# Substitutions in a nanobody against prefoldin subunit beta

The target is prefoldin subunit beta from an archaeon of the DPANN group. Prefoldin is a chaperone that holds unfolded proteins with long coiled-coil arms.

Target sequence: MSEKLAQLQMIEQNLQQLLSQKQQFNGIMVEIDSALEELGKTEDAYKIVGNVMVKVSKPELSKELGEKKERTEIRIKSIEKQEDKLKEKAEALRAEVMEDMNKKEQKKK

The site is almost entirely helical and combines two stretches of the chain, one at the N-terminus and one near the C-terminus. The binder is a 115-residue nanobody, whose three variable loops, CDR1 to CDR3, sit on a conserved framework.

Starting sequence: QVQLQESGGGLVQAGGSLRLSCAVSGITVRNNAMYWYRQAPGKQRELVAIINPRGGTDYADSAKGRFTISRDNTKNTVYLQMDNLKPEDTAVYYCNAVRKRVDYWGQGTQVTVSS

In silico complex, binder last:
């Protein structure tokens, strides 16, 4: 019983870490989408390198942001797959805990 | 829509008692396993107590003999009776349910035990 409860504890911790990572990447996605939208409205593009604003090629910056968006999307999907696996494991483990508790009730009689 | 709402936390002296409540909607406490967790500052959230649909209970070693989980199926509410409280019991206490792979959590209630 205590070993299975400890395993449930670990799974819950890992899910909280994944949620935090996913929220960070979702924030990055919002920033990228905003930048791509603004690039579609302007003739010139600039980016900040260090503390310096540098004029850059609009098509090259758009491509760079698009590639970052794709990489970020892949990371989010990987996190979601990991979440699904952990949720499945937790479901099975909870079923084992409930079965152990039912056996305990029967033996109390 | 499943909602969990904890209450009953507060400040208490060591050796004292508190009863936490978790009001549940969207699912029944009769048909679903219900859990209490706690999280102390700087620590991981830890499982404290379980009540299963048949009414069976189980406890973490740190809670055994001092804490009692119970439920009222008519009020659809889960309780945690905490006796002989110690400063190390200071934490935010969370009610939890899981249904079809989805975790539902309340907002938590703060319990502070002074020495």
């Amino acid at each position: 019983m205590s070993e299975k409860l400890a395993q449930l504890q670990m799974i819950e911790q890992n899910l909280q870490q994944l949620l935090s990572q996913k929220q960070q990447f979702n924030g990055i996605m919002v920033e990228i989408d905003s930048a791509l939208e603004e690039l579609g409205k302007t003739e010139d593009a600039y980016k900040i390198v260090g503390n310096v604003m540098v004029k850059v090629s609009k098509p090259e910056l758009s491509k760079e942001l698009g590639e970052k968006k794709e990489r970020t999307e892949i990371r989010i999907k990987s996190i979601e797959k990991q979440e699904d696996k952990l949720k499945e494991k937790a479901e099975a483990l909870r079923a084992e805990v409930m079965e152990d508790m039912n056996k305990k009730e029967q033996k109390k009689k | 829509q499943v909602q969990l709402q904890e209450s009953g936390g507060g400040l208490v002296q060591a050796g004292g008692s508190l009863r936490l409540s978790c009001a549940v909607s969207g699912i029944t406490v009769r048909n679903n396993a219900m859990y209490w967790y706690r999280q102390a500052p700087g620590k991981q959230r830890e499982l404290v107590a379980i009540i299963n649909p048949r009414g069976g209970t189980d406890y973490a070693d740190s809670a055994k003999g001092r804490f009692t989980i119970s439920r009222d199926n008519t009020k659809n509410t889960v309780y945690l009776q905490m006796d002989n409280l110690k400063p190390e019991d200071t934490a935010v206490y969370y009610c939890n349910a899981v249904r079809k792979r989805v975790d539902y959590w309340g907002q938590g209630t703060q319990v502070t035990v002074s020495s």

All structures and binding effects described here are computed predictions, not laboratory measurements. Residues are numbered sequentially along each chain, without an antibody numbering scheme. Each variant is compared with its parent, the best design up to that point. The first parent is the starting design, which cannot be placed on the target with confidence.

## Arg54 to Lys

Replacing Arg54 in CDR2 with Lys leaves predicted affinity about the same. Lysine keeps the positive charge and rests against target Asn102, but this contact brings no clear advantage, and the parent stays.

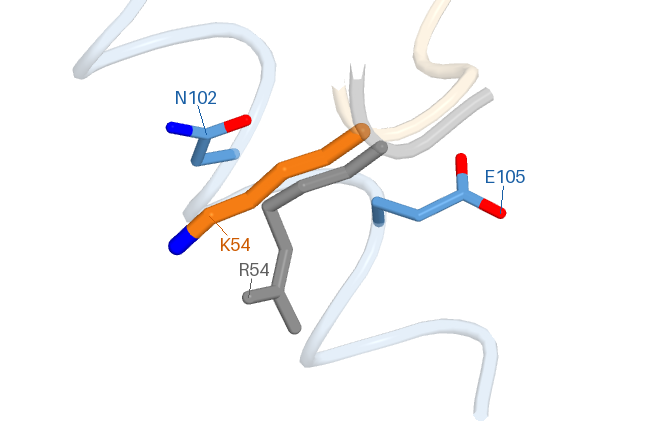
Arg54 to Lys beside target Asn102 and Glu105, with the old side chain gray, the new one orange and target residues blue. Only one of the repeated predictions is pictured each time, with dashes for its possible hydrogen bonds; the text goes by what most predictions agree on, which may be fewer bonds.

## Arg54 to Gln

With Gln in place of Arg54, the predicted effect is neutral. The side chain stays polar but loses its charge, and the binder's placement remains uncertain.

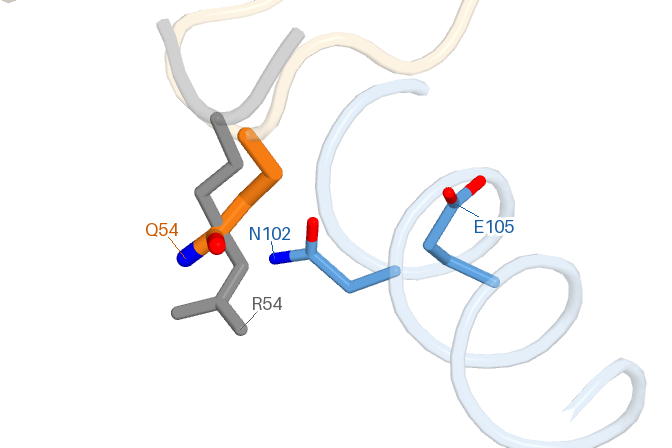
Arg54 to Gln, with target Asn102 and Glu105.

## Arg54 to Met

Changing Arg54 to Met makes no appreciable difference to predicted affinity. The nonpolar chain lies against target Asn102, as lysine does. Charged, polar and nonpolar residues fare alike, suggesting that charge here is not what limits the starting design. Arg54 remains.

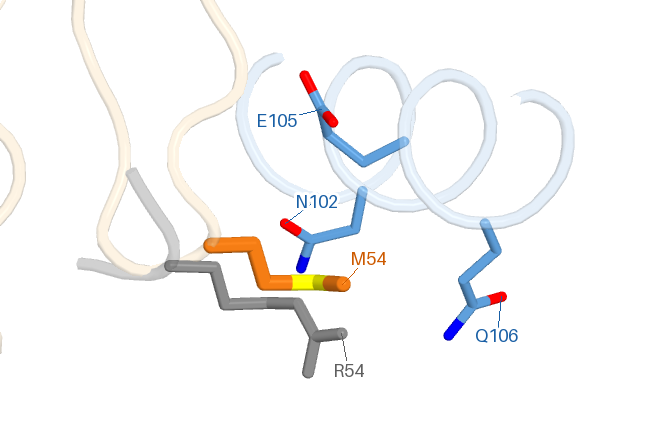
Arg54 to Met, with target Asn102, Glu105 and Gln106.

## Ile50 to Tyr

When Ile50 in CDR2 becomes Tyr, predicted affinity decreases. A larger ring with a polar hydroxyl may fit less well than the branched hydrocarbon, although neither design has a dependable pose to show why.

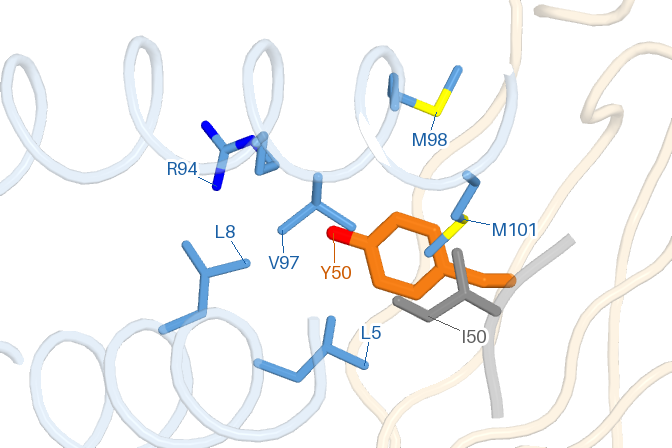
Ile50 to Tyr, with target Leu5, Leu8, Arg94, Val97, Met98 and Met101.

## Gly55 to Tyr

The predicted effect of Gly55 to Tyr, also in CDR2, is negative. Glycine allows backbone turns that other residues resist, so tyrosine may strain the loop. No reliable contacts are available to test that idea.

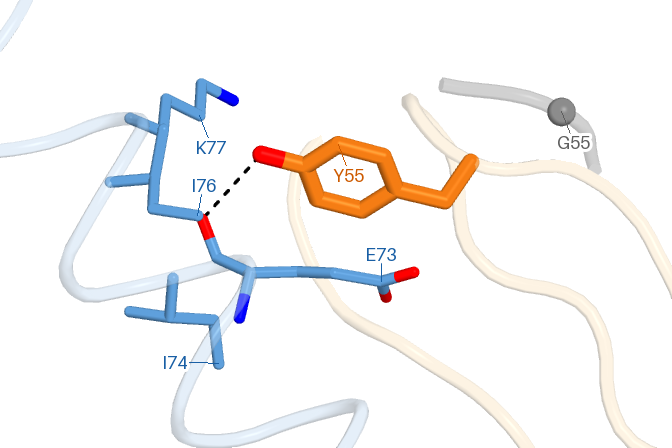
Gly55 to Tyr, with the parent laid onto the variant's pose near target Glu73, Ile74, Ile76 and Lys77.

## Asp103 to Gln

Substituting Gln for Asp103 in CDR3 increases predicted affinity. The binder now takes a defined position, in which Gln103 forms a hydrogen bond with target Glu12. An aspartate would be expected to repel that carboxylate, whereas a neutral amide can donate a hydrogen bond to it, which plausibly explains the gain. This variant becomes the parent.

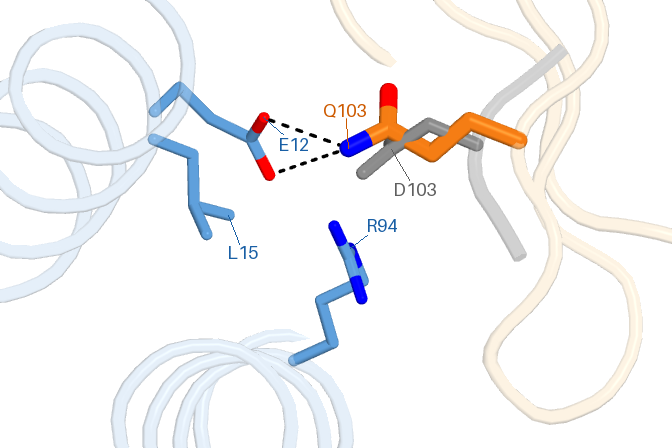
Asp103 to Gln, with target Glu12, Leu15 and Arg94.

## Thr57 to Leu and Asp58 to Tyr

Together, Thr57 to Leu and Asp58 to Tyr in CDR2 leave predicted affinity essentially unchanged. Position 57 only grazes target Met101 in either form. Asp58 lies against that methionine, and the larger Tyr58 also reaches target Met1 and Leu5.

In the framework, however, Tyr37 loses its contact with target Glu12, and the backbones of Arg45 and Leu47 lose hydrogen bonds to target Gln9. The gains and losses may cancel, and neither substitution is kept.

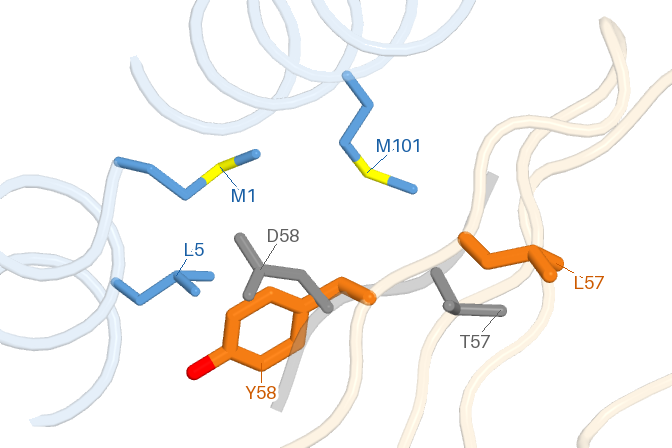
Thr57 to Leu and Asp58 to Tyr, with target Met1, Leu5 and Met101.

## Val98 to Ser

Val98 to Ser in CDR3 has a negative predicted effect. The parent's valine sits against target Arg94, while the variant has no reliable placement. Arginine offers a hydrocarbon stem as well as a charged tip, and valine probably covers such a surface better than small, polar serine.

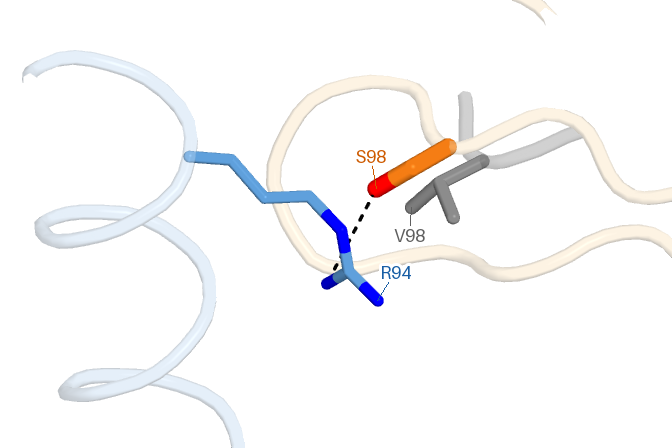
Val98 to Ser, with target Arg94.

## Tyr35 to Ser

Predicted affinity decreases when Tyr35 in CDR1 becomes Ser. The tyrosine only brushes target Arg94 and Met98, yet the pose becomes uncertain without it. Such light contacts do not readily explain the loss; the ring may instead support neighboring binder residues.

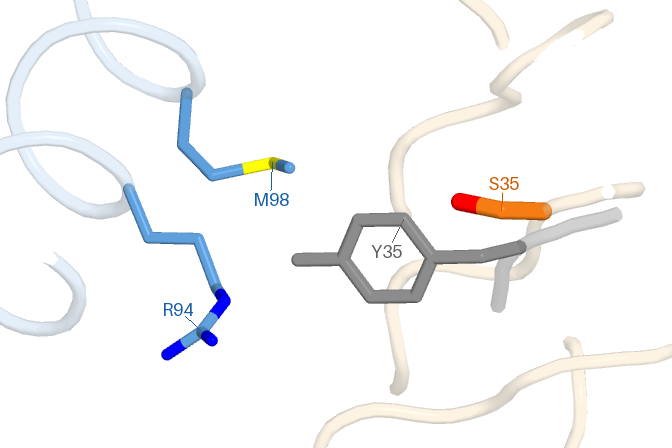
Tyr35 to Ser, with target Arg94 and Met98.

## Ile50 to Asp and Tyr59 to Phe

Combining Ile50 to Asp with Tyr59 to Phe in CDR2 has a strongly negative predicted effect. In the parent, Ile50 nestles against target Leu5 and Met101, while Tyr59 has no consistent target contact. The variant cannot be placed reliably. Burying a carboxylate against hydrophobic side chains is a likely cost, though a contribution from Phe59 cannot be excluded.

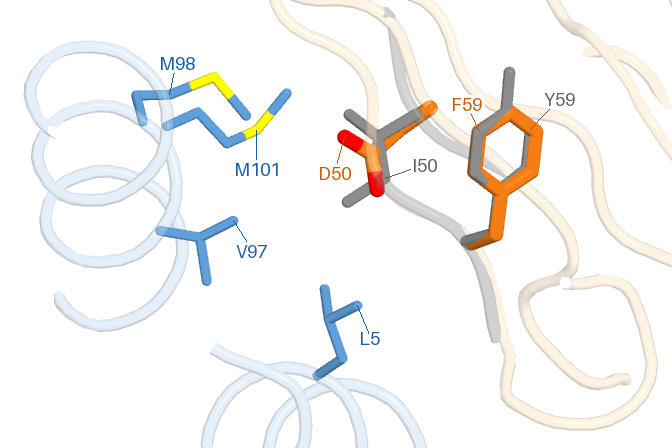
Ile50 to Asp and Tyr59 to Phe, laid onto the parent's pose with target Leu5, Val97, Met98 and Met101.

## Asn52 to Ser and Gln103 to Arg

This variant pairs Asn52 to Ser in CDR2 with Gln103 to Arg in CDR3, and predicted affinity decreases. The parent's Asn52 lies against target Met101 and hydrogen bonds to target Asn102, while its Gln103 bonds to target Glu12. The variant has no settled pose. Serine may be too short, and arginine may fit poorly despite a charge that complements glutamate. Their effects cannot be separated.

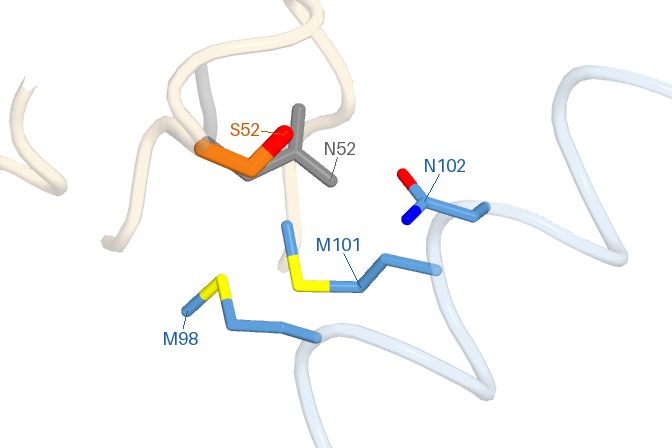
Asn52 to Ser, with target Met98, Met101 and Asn102.

## Arg54 to Tyr and Gln103 to Arg

When Arg54 to Tyr accompanies Gln103 to Arg, predicted affinity decreases sharply. The parent's Arg54 contact with target Asn102 and Gln103 hydrogen bond to target Glu12 give way to an uncertain placement. Both Arg103 variants fare worse, which casts suspicion on that residue without isolating it. A rigid ring at position 54 may also be harder to accommodate than the flexible chains tried earlier.

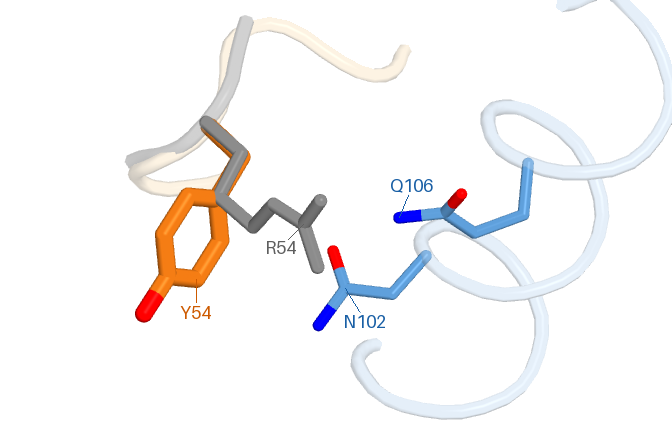
Arg54 to Tyr, laid onto the parent's pose with target Asn102 and Gln106.

## Asn31 to Asp and Lys100 to Gly

For Asn31 to Asp in CDR1 with Lys100 to Gly in CDR3, the predicted effect is positive. Position 31 makes no lasting target contact before or after. Lys100 skims target Glu91, and Gly100 lightly touches both that residue and target Arg94. In the framework, Trp105 gains contact with target Glu12, and the backbone hydrogen bond of Arg45 moves from target Gln9 to Gln13.

Glycine may let CDR3 settle differently and shift the binder along the helix, but neither substitution can be credited alone. Both pass into the new parent.

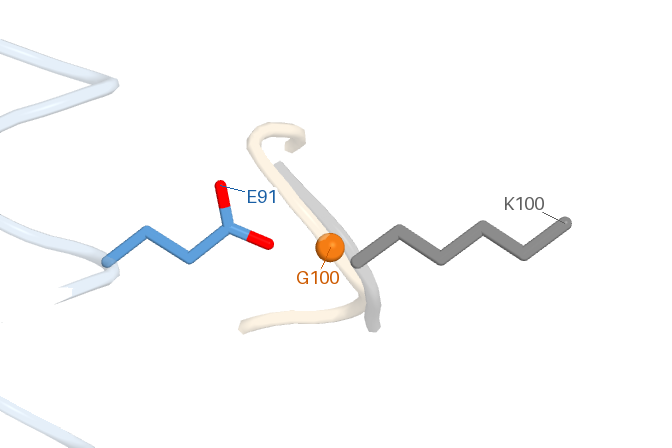
Lys100 to Gly, with target Glu91.

## Tyr35 to Val

A large decrease in predicted affinity follows the change of Tyr35 to Val. The parent's ring makes only glancing contact with target Leu8, Arg94 and Met98, but the variant lacks a dependable pose. Since neither polar serine nor hydrophobic valine stands in for it, the ring's size or shape probably matters.

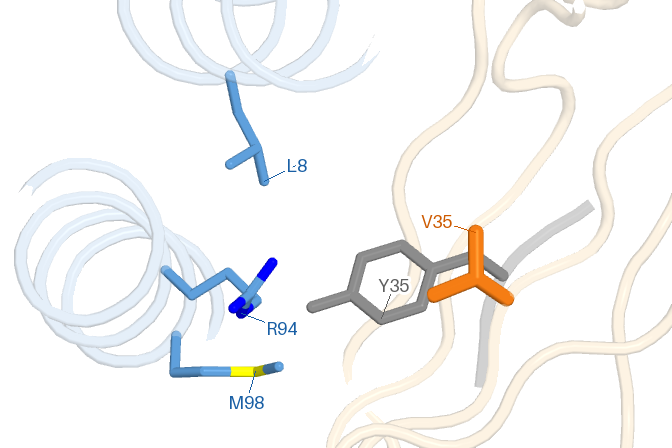
Tyr35 to Val, with target Leu8, Arg94 and Met98.

## Asp58 to Glu

Lengthening Asp58 to Glu greatly increases predicted affinity. Aspartate lies against target Met1, Leu5 and Met101. Glutamate keeps the methionine contacts and forms a salt bridge with target Lys104. Elsewhere, the binder's Gly100 backbone gains a hydrogen bond to target Arg94, while its Asn52 loses contact with target Met98.

The extra methylene probably brings the same negative charge within reach of the lysine. Tyrosine, tried here alongside Leu57, offers reach but no charge. Glu58 is carried forward.

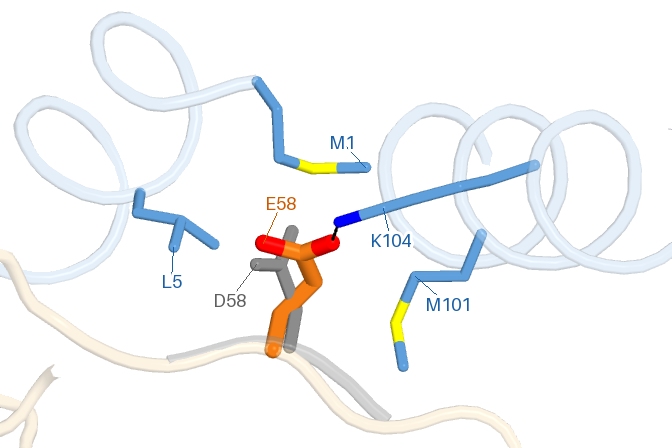
Asp58 to Glu, with target Met1, Leu5, Met101 and Lys104.

## Gly100 to Arg and Gln103 to His

In CDR3, Gly100 to Arg with Gln103 to His has a strongly negative predicted effect. Position 100 loses its backbone hydrogen bond to target Arg94 and finds no steady partner. Position 103 loses its bond to target Glu12, with histidine merely brushing target Glu91 and Arg94.

Other binder residues change partners too. Tyr35 gains packing against target Met98, while Tyr37 hydrogen bonds to target Glu12 and Gln44 to the backbone of target Gln13. Meanwhile Arg45 loses its backbone bond to target Gln13, and Arg101 and Trp105 lose packing against target Glu88 and Glu12, respectively. The new contacts apparently fail to compensate, and either substitution could be responsible.

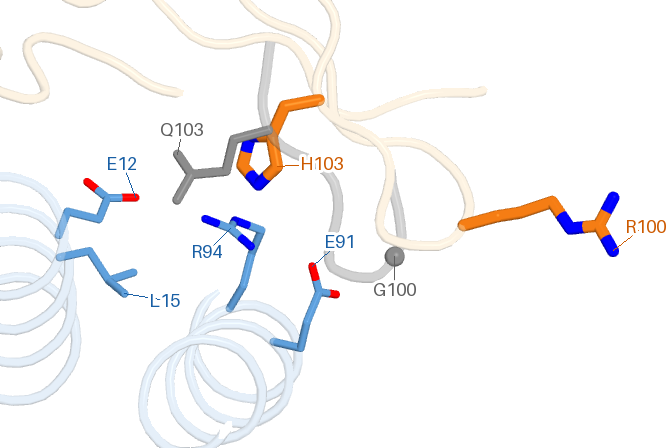
Gly100 to Arg and Gln103 to His, with target Glu12, Leu15, Glu91 and Arg94.

## Arg101 to Tyr

Predicted affinity decreases steeply when Arg101 in CDR3 becomes Tyr. Arginine lies against target Glu88 and Glu91 and forms salt bridges with both. Tyrosine preserves that packing and hydrogen bonds to target Glu91, so the missing positive charge is the likely problem. The framework also loses the Arg45 backbone bond to target Gln13, the Glu46 contact with target Gln9 and the Leu47 contact with target Leu5.

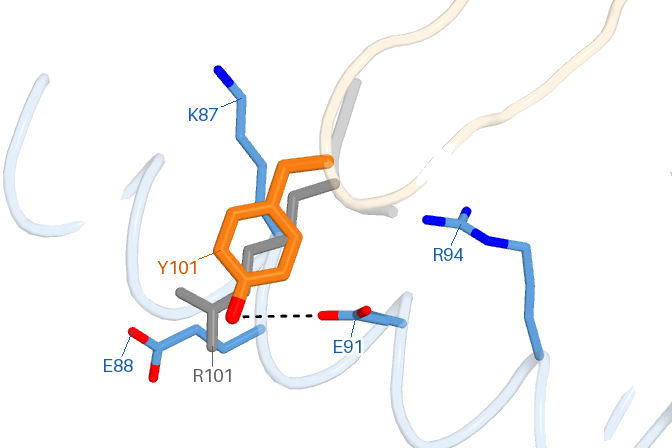
Arg101 to Tyr, with target Lys87, Glu88, Glu91 and Arg94.

## Asn52 to Tyr and Arg101 to Thr

With Asn52 to Tyr and Arg101 to Thr together, the predicted effect is negative and large. No trustworthy pose remains. Short, neutral threonine cannot reproduce the salt bridges to target Glu88 and Glu91, and tyrosine may crowd the spot where asparagine meets target Met101 and Asn102. The share due to each is unknown.

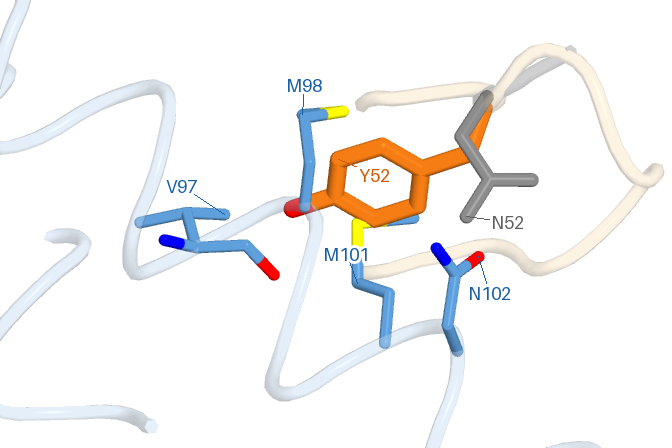
Asn52 to Tyr, laid onto the parent's pose with target Val97, Met98, Met101 and Asn102.

## The resulting design

The best design overall is the Asp58 to Glu variant, which also carries Asp103 to Gln, Asn31 to Asp and Lys100 to Gly. Its predicted affinity is far above that of the starting design, and confidence in its modelled interface is moderate.

Final sequence: QVQLQESGGGLVQAGGSLRLSCAVSGITVRDNAMYWYRQAPGKQRELVAIINPRGGTEYADSAKGRFTISRDNTKNTVYLQMDNLKPEDTAVYYCNAVRGRVQYWGQGTQVTVSS

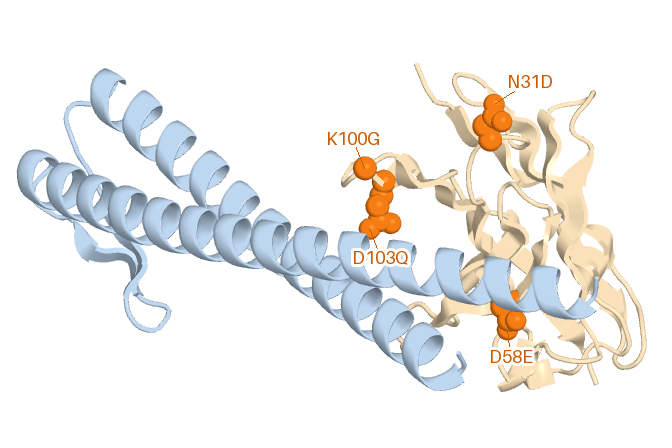
The whole final complex, with the target pale blue, the binder pale orange and side chains that differ from the start as orange spheres.

## What this target wants from a binder

The predictions favor polar side chains matched to their partners in both charge and reach. These are Glu58 for target Lys104, Arg101 for target Glu88 and Glu91, and the neutral donor Gln103 for target Glu12. Glycine, introduced together with Asp31, appears to suit position 100, where the backbone bonds to target Arg94.

Compact nonpolar residues supply packing, with Ala33 against target Met98, Ile50 against target Met101 and Val98 against target Arg94. The binder's Asn52 adds an amide for target Asn102, and Tyr35 seems to need its ring despite little direct contact. The framework residues Tyr37, Gln44 to Leu47 and Trp105 line the target's N-terminal helix. Binder position 54 accepts several flexible side chains, at least in the starting design.

The predictions disfavor shrinking Tyr35, putting serine at binder position 98, placing tyrosine at 50 or 55, and removing the charge of Arg101. On the less certain evidence of paired substitutions, they also disfavor a charge at 50, a ring at 54, and replacing Asn52, Gly100 or Gln103.